# A nanobody against the catalytic chain of ferredoxin-thioredoxin reductase

The surface this nanobody covers is part helix and part loop, mixing aromatic and polar side chains with several positive charges. It belongs to the catalytic chain of ferredoxin-thioredoxin reductase from Fucaceae. Every structure here, and every gain, loss or unchanged outcome, is computed rather than measured.

Target sequence: MALEKSEGFYDSIKAMQHFAETYAKQTNTFFSIDPSITSIIITGLANYKDRYKVPLCPCRNYHNEEAEIELNYWICPCVSMRERKECHCRLFVQPTESYASQSQKISLDTIYKNL

Starting nanobody: QVQLVESGGGLVQAGGSLRLSCAVSGRTISDLDMGWFRQAPGKEREFVAGIIADFYFSYVADSAKGRFTISRDNAKNSVYLQMDSLKPEDTALYYCAAAVEDDSDSNNIEEYYKYWGQGTQVTVSS

Co-folded model of the target and the binder:
């Protein structure tokens, strides 16, 4: 899957950045100590949101995206994150994990560097 | 200039239900990150539930999960907290809060929310 760098894709990046920052605060979870992981996941969410209007988890390979959207299991925040604060992409990291930073913010410049 | 007015608090017996309302003026709620906080006597204010601007999913804190539901009604420009299966430990002053943009470097969720209501008291008796 090639990343699209359209105007809609960049709007989706801003939307996913805002969602990620706010949801991390609401859930008391943090971004990874490696900001490239955070950037890659936000970019992947943005690509799905731009293409399918919902941010499917980019760490999964789907046979049929439309069927998965209907099931509503892997739309971020996925069921494991919604129910147990378990984000297997490591976008949201519990503060007890060794991968957790102390940050719930990520700049657009950082995200754009990993495009 | 966002103003928030909570209502719907009161006295209820354990196991009962209440619905809190937060009327918002000055800005459209679809553009706001909205949240409910509560503060019991002698305790720190804690985050209870939140909705993110223009997103479907909400968050409810573990202490209220399965019992409380946050929702919004864009037509009435209002946010609600439906509280079911209430317990005496839910007794608190409940605040509605809103955020538009976050310039803060703080990880303190209270500092993210810039607009606050005056609070509505919920008292749950045994």
């Amino acid at each position: 899957m090639a990343l699209e760098k359209s105007e809609g894709f960049y709007d989706s990046i801003k939307a996913m950045q805002h969602f990620a920052e706010t949801y991390a605060k609401q859930t008391n979870t943090f971004f990874s100590i490696d900001p490239s992981i955070t950037s890659i996941i936000i970019t992947g969410l943005a690509n799905y949101k731009d293409r399918y209007k919902v941010p499917l988890c980019p760490c999964r390979n789907y046979h049929n995206e439309e069927a998965e959207i209907e099931l509503n299991y892997w739309i971020c925040p996925c069921v494991s994150m919604r129910e147990r604060k378990e984000c297997h992409c490591r976008l949201f990291v519990q503060p007890t994990e060794s991968y957790a930073s102390q940050s719930q913010k990520i700049s657009l410049d950082t995200i754009y560097k990993n495009l | 200039q966002v103003q928030l007015v909570e209502s719907g608090g009161g006295l209820v017996q354990a196991g009962g239900s209440l619905r809190l309302s937060c009327a918002v003026s000055g800005r459209t709620i679809s553009d706001l990150d909205m949240g409910w906080f509560r503060q019991a006597p002698g305790k720190e204010r804690e985050f209870v539930a939140g909705i993110i601007a223009d997103f479907y999913f909400s968050y409810v804190a573990d202490s209220a999960k399965g019992r409380f539901t946050i929702s919004r009604d864009n037509a009435k420009n209002s946010v609600y907290l439906q509280m079911d299966s209430l317990k005496p430990e839910d007794t608190a002053l409940y605040y509605c809060a809103a955020a538009v943009e976050d310039d803060s470097d703080s990880n303190n969720i209270e500092e993210y929310y810039k607009y606050w209501g005056q609070g509505t008291q919920v008292t749950v008796s045994s």

Numbering runs sequentially along each chain and follows no antibody scheme. Each step makes one replacement in the working design, the best binder so far, and is judged against it.

## CDR2 and the target surface around Gln26 and Arg82

What happens if we change the binder's Tyr59 to Arg, in CDR2?

Result: Predicted affinity is far lower. Tyrosine rests against the target's Gln26, Thr27 and Lys85 and hydrogen-bonds to that lysine. With arginine, the binder cannot be placed reliably, so repulsion from Lys85 is only a possible explanation.

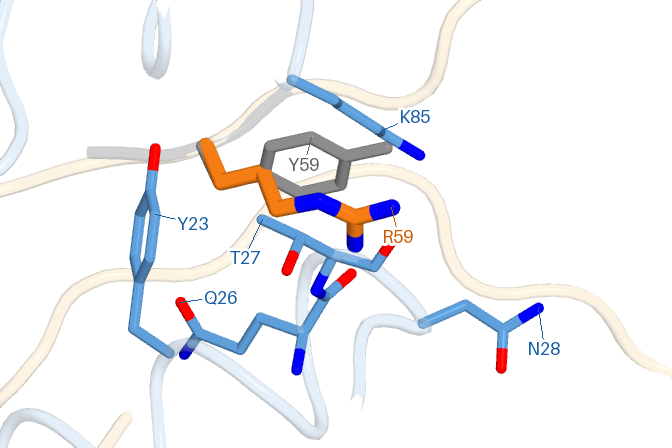
Tyr59 to Arg, overlaid on the earlier pose, with the old side chain gray, the new one orange, and target Tyr23, Gln26, Thr27, Asn28 and Lys85 blue. Throughout, dashed lines are the polar contacts of just the one model drawn; a bond that most other predictions lack is treated as absent in the text.

And Tyr59 to Gly, which removes the side chain?

Result: Predicted affinity decreases. A backbone hydrogen bond to the target's Gln26 replaces the tyrosine's contacts. The binder's Phe55 and Asn107 gain packing against target Lys49 and Gln104, respectively, but apparently cannot make up for the missing ring.

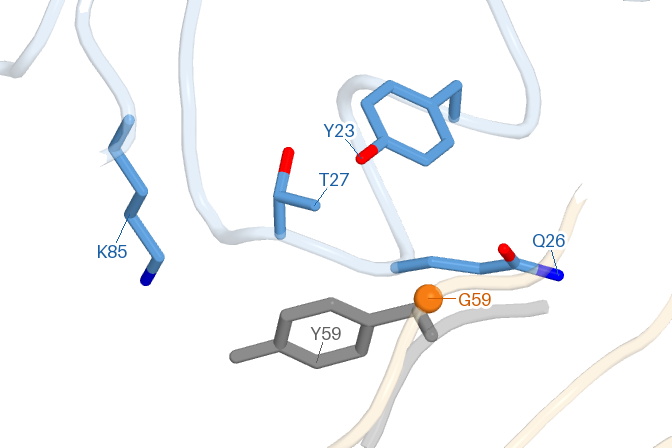
Tyr59 to Gly, with target Tyr23, Gln26, Thr27 and Lys85.

Nearby in CDR2, what does Phe57 to Glu do?

Result: Predicted affinity increases, and Glu57 enters the working design. Phenylalanine lies against the target's Asn72, Ile75, Pro77 and Arg82. Glutamate keeps the Pro77 contact and forms a salt bridge with Arg82, suggesting that complementary charge is worth more here than broad aromatic packing.

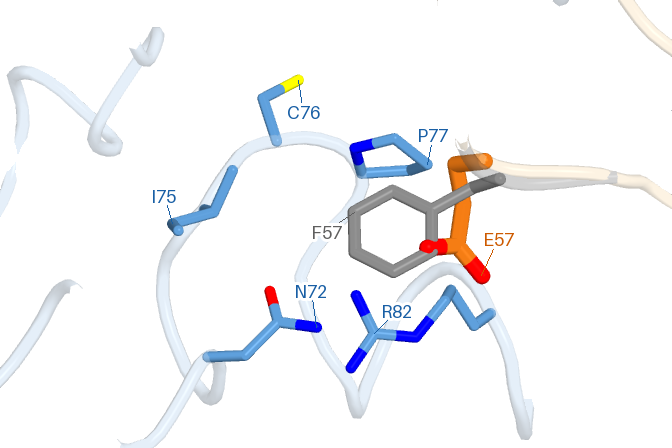
Phe57 to Glu, with target Asn72, Ile75, Cys76, Pro77 and Arg82.

How does Tyr59 to Leu fare, with its branched, nonpolar side chain?

Result: Predicted affinity decreases sharply. Leucine still meets the target's Gln26 and Thr27, but neither packs against Lys85 nor hydrogen-bonds to it. Taken with arginine and glycine, this suggests that the position needs tyrosine's combination of ring, reach and hydroxyl. Tyr59 stays.

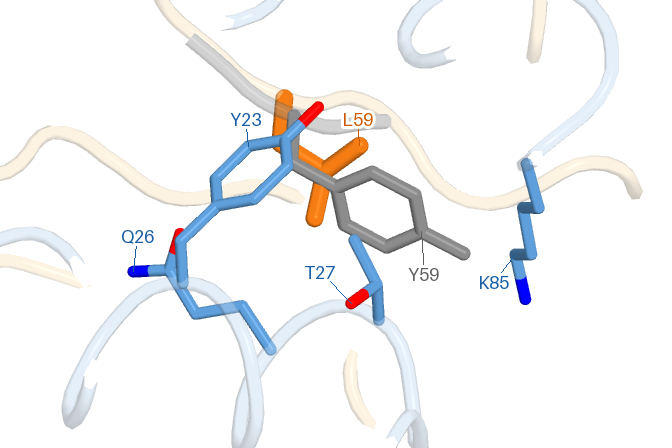
Tyr59 to Leu, beside target Tyr23, Gln26, Thr27 and Lys85.

What would you expect from Ile51 to Leu, which moves a side-chain branch in CDR2?

Result: This replacement is predicted to be advantageous, and we carry it forward. Isoleucine only grazes the target's Gln26, whereas leucine hydrogen-bonds to it through the backbone. The benefit may come from a small adjustment of the main chain, even though the binder's Tyr112 stops packing against target Thr22.

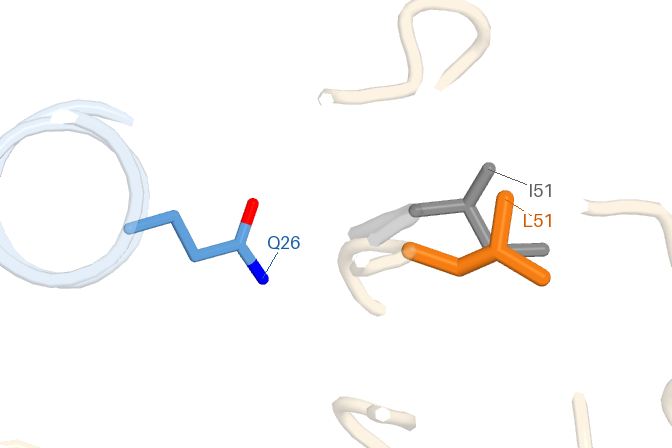
Ile51 to Leu, beside target Gln26.

## CDR3, CDR1 and the helical face

Turning to CDR3, what follows from Tyr112 to Asn?

Result: Predicted affinity is much lower. Tyrosine hydrogen-bonds to the target's Thr22 and leans on Lys25, while the shorter asparagine only hydrogen-bonds to Lys25. Elsewhere, binder Asp33 loses its packing against Thr22, and Tyr59 lets go of target Lys85. Gains, including a backbone hydrogen bond from binder Ser104 to Lys25, do not appear to compensate.

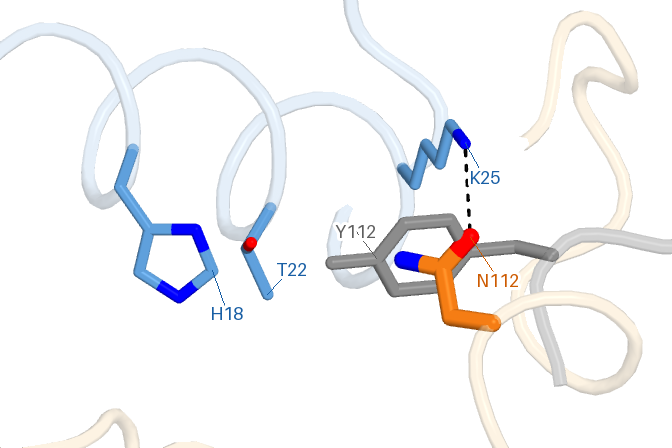
Tyr112 to Asn, with target His18, Thr22 and Lys25.

What about Tyr112 to Asp, placing a negative charge near the target's Lys25?

Result: It is predicted to be severely damaging. Aspartate packs against Lys25 and forms a salt bridge with it, but the hydrogen bond to target Thr22 disappears. The binder's Asp33 and Tyr59 suffer the same losses as with asparagine. A charge pair seems a poor trade for a side chain spanning Thr22 and Lys25.

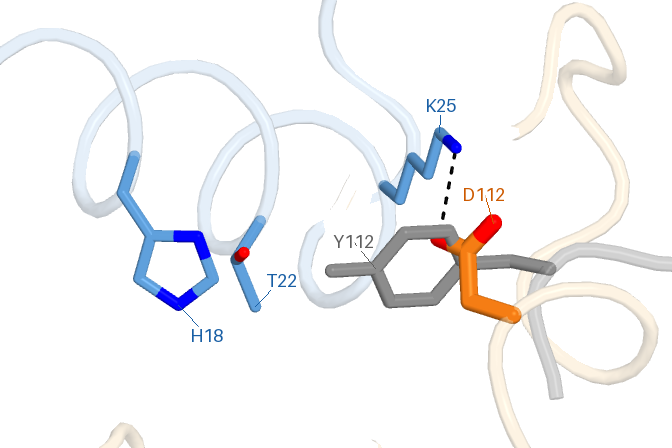
Tyr112 to Asp, beside target His18, Thr22 and Lys25.

In CDR1, what comes of changing Asp33 to Tyr?

Result: Predicted affinity decreases steeply. Aspartate hydrogen-bonds to the target's His18 and Thr22 and also packs against the threonine. The tyrosine variant gives no dependable model of the complex, so we can only infer that a bulky ring fits this polar spot poorly.

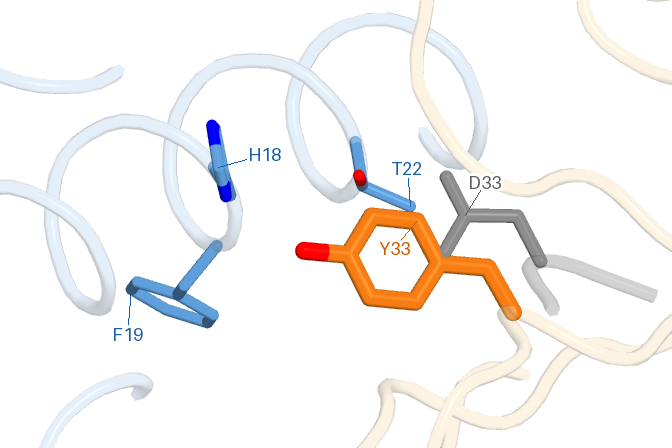
Asp33 to Tyr, with target His18, Phe19 and Thr22.

How does the design respond to Glu101 to Asp, shortening an acidic side chain in CDR3?

Result: Predicted affinity is about the same, and Glu101 stays. Neither residue makes a lasting contact with the target, which probably explains the indifference.

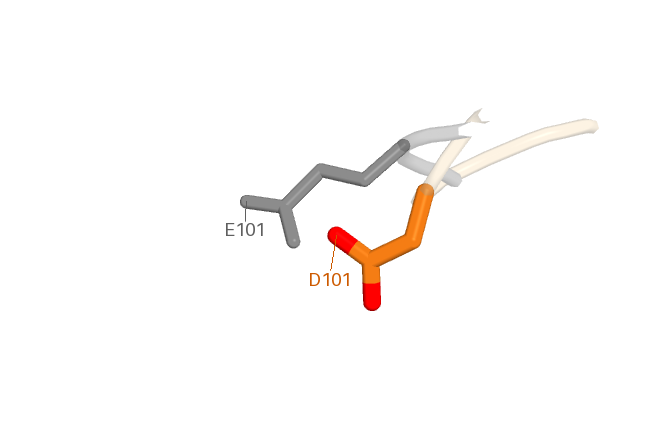
Glu101 to Asp, with no target residue near enough to draw.

Further along CDR3, what does Ile109 to Thr bring?

Result: Predicted affinity is lower. Isoleucine rests on the target's Gln26, and threonine exchanges that contact for a hydrogen bond to the backbone of target Lys25. A polar group must shed water to form such a bond, so the packing may well be worth more.

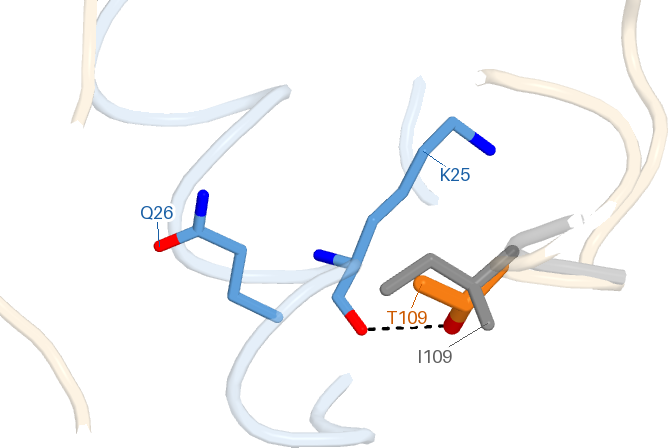
Ile109 to Thr, with target Lys25 and Gln26.

## CDR2 and CDR3 across the target's helices and loops

Back in CDR2, what is the effect of Glu57 to Trp?

Result: Predicted affinity decreases. In the current working design, glutamate packs against the target's Pro77 and Arg82, with the earlier salt bridge no longer evident. Tryptophan touches the same residues, but binder Tyr56 loses its hydrogen bond to the backbone of target Cys76. Again, an acid seems to suit this site better than an aromatic ring.

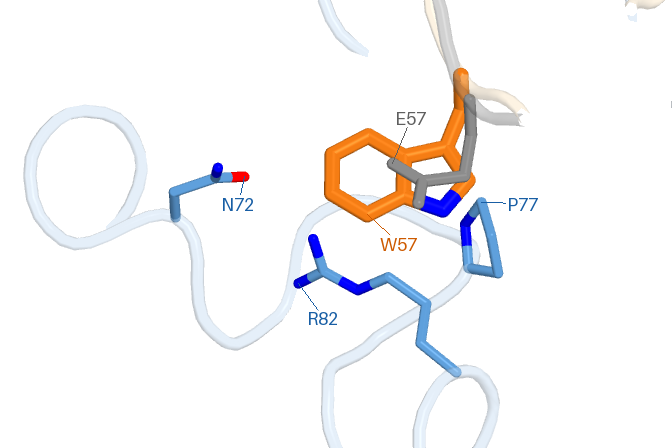
Glu57 to Trp, with target Asn72, Pro77 and Arg82.

Suppose we enlarge a small CDR2 residue, changing Ala53 to Thr?

Result: The replacement is predicted to be damaging. Threonine packs against the target's His18, which alanine hardly reaches, and binder Ile52 and Tyr112 gain packing too. However, binder Tyr56 loses its contacts with target Pro55, Ile75 and the Cys76 backbone. The extra bulk may shift the loop at Tyr56's expense.

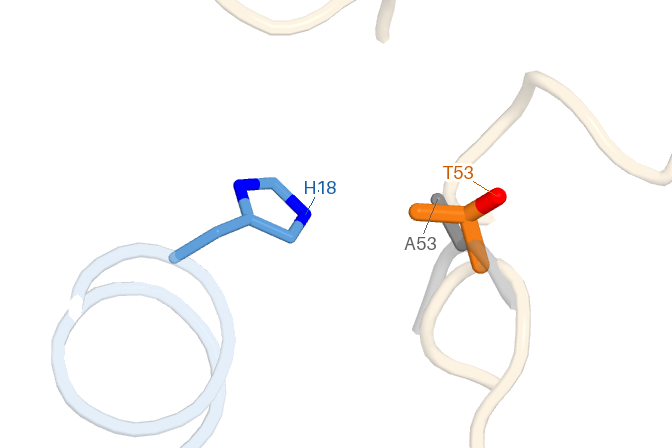
Ala53 to Thr, beside target His18.

What happens when Asp103 to Thr removes a charge from CDR3?

Result: It is predicted to be tolerated, with no clear gain, so Asp103 remains. Aspartate only brushes the target's Lys105, and threonine has no persistent partner. There seems to be little to lose here.

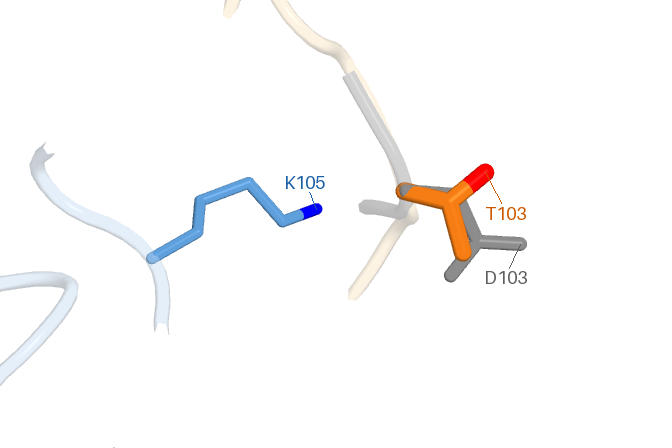
Asp103 to Thr, near target Lys105.

Where does Ile52 to Leu, a swap of isomers in CDR2, take us?

Result: Predicted affinity is far lower. Isoleucine nestles against Phe19, Thr22 and Tyr23 on the target's helical face. With leucine, the binder's placement is too uncertain to read contacts from. Since both side chains are equally large and nonpolar, shape is the likely issue.

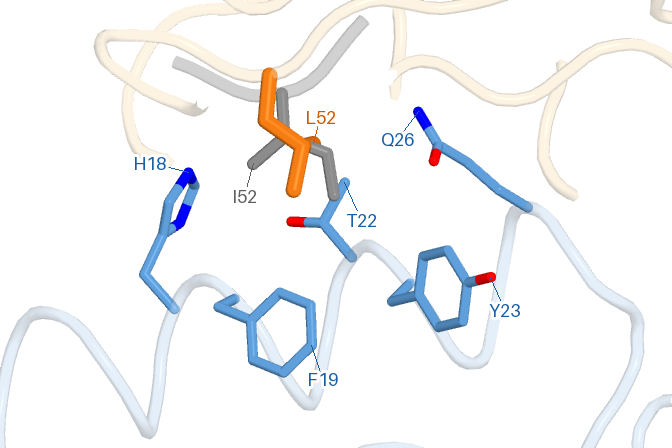
Ile52 to Leu, with target His18, Phe19, Thr22, Tyr23 and Gln26.

And Glu110 to Val, turning a charged CDR3 residue nonpolar?

Result: Predicted affinity is essentially unchanged, and we keep Glu110. Neither side chain engages the target consistently, so even this large change in chemistry seems to matter little to the interface.

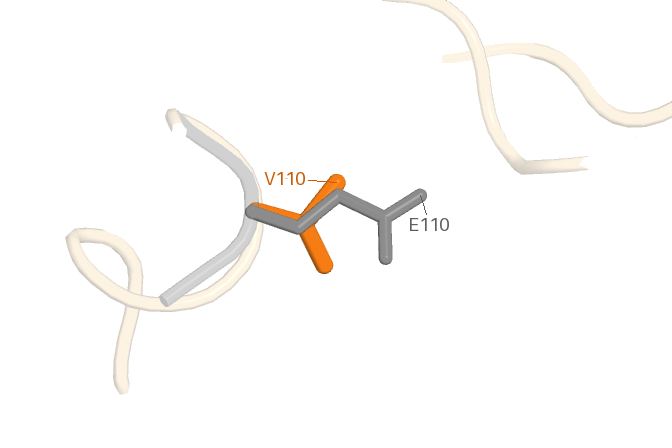
Glu110 to Val, with no target residue close enough to show.

What if we trim CDR2's Ile52 to Ala?

Result: Predicted affinity decreases greatly. Alanine keeps contact with the target's Thr22 but loses Phe19 and Tyr23. Binder Tyr59 also parts from target Lys85, and framework Lys65 loses its hydrogen bond to the backbone of target Glu83. Together with leucine, this suggests that both the volume and the branching of isoleucine matter.

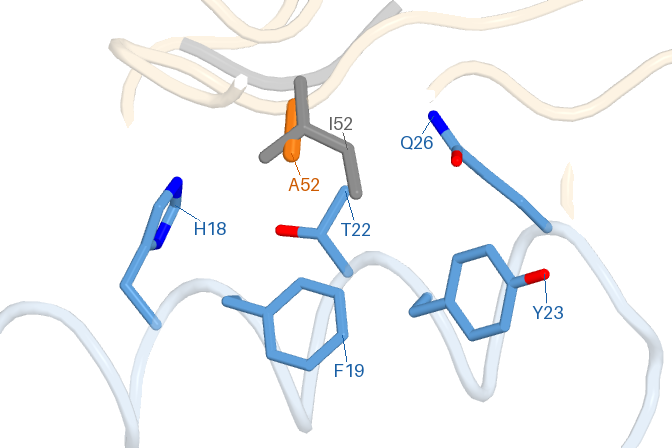
Ile52 to Ala, beside target His18, Phe19, Thr22, Tyr23 and Gln26.

Still in CDR2, how does Phe55 to Pro turn out?

Result: This step is predicted to be highly damaging. Phenylalanine touches the target's Phe19 and Pro77, whereas proline touches Met16 and Phe19. New contacts appear, including a salt bridge from binder Asp54 to target Lys49, but binder Asp33 and Tyr56 lose their packing. Both the missing aromatic ring and proline's constrained backbone could contribute.

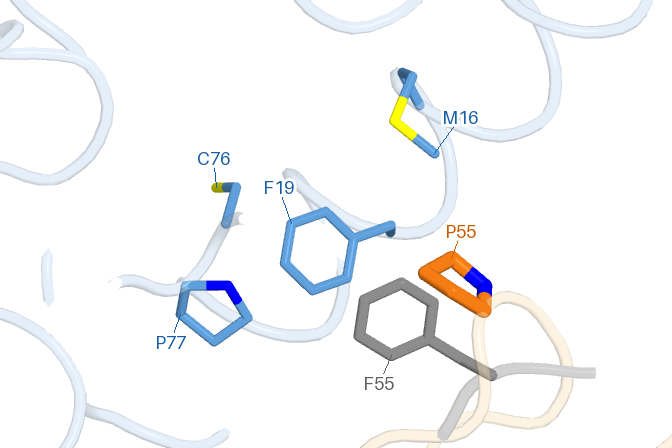
Phe55 to Pro, with target Met16, Phe19, Cys76 and Pro77.

In CDR3, what do you make of Tyr112 to Gln, a longer amide than asparagine?

Result: Predicted affinity is much lower. Glutamine preserves the hydrogen bond to the target's Thr22 but gives up the packing against Lys25. The binder's Ile52 and Glu57 gain contacts, while Asp33 and Tyr56 lose some. None of the replacements at position 112 engages Thr22 and Lys25 together, which may be why tyrosine is preferred.

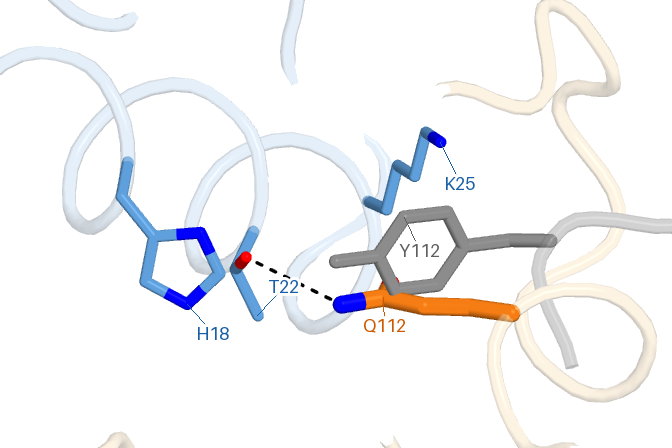
Tyr112 to Gln, with target His18, Thr22 and Lys25.

## The whole interface

The best design overall carries Phe57 to Glu and Ile51 to Leu. Its predicted affinity is far higher than the starting nanobody's, and its interface is modelled with confidence.

Final nanobody: QVQLVESGGGLVQAGGSLRLSCAVSGRTISDLDMGWFRQAPGKEREFVAGLIADFYESYVADSAKGRFTISRDNAKNSVYLQMDSLKPEDTALYYCAAAVEDDSDSNNIEEYYKYWGQGTQVTVSS

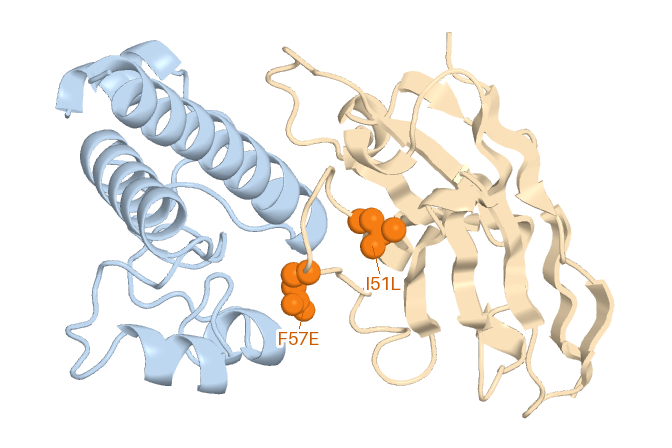
The final complex, with the target pale blue, the binder pale orange, and the changed side chains Leu51 and Glu57 as orange spheres.

So what does this target want from a binder? Along its helical face, the predictions favor isoleucine at binder position 52 against Phe19 and Tyr23, a compact aspartate at 33 for His18 and Thr22, and nonpolar packing at 109 against Gln26. They favor aromatic residues that link separate target features: Phe55 between Phe19 and Pro77, Tyr59 from Gln26 to Lys85, and Tyr112 across Thr22 and Lys25. They also prefer glutamate at 57 near target Arg82, and leucine at 51, whose backbone bonds to Gln26.

The replacements tried at binder positions 101, 103 and 110 make little difference. The predictions argue against replacing the linking aromatics, reshaping Ile52, or adding bulk at 33, 53 or 57. A new hydrogen bond or salt bridge should always be weighed against the contacts lost to make it, including those of neighbors such as the binder's Tyr56.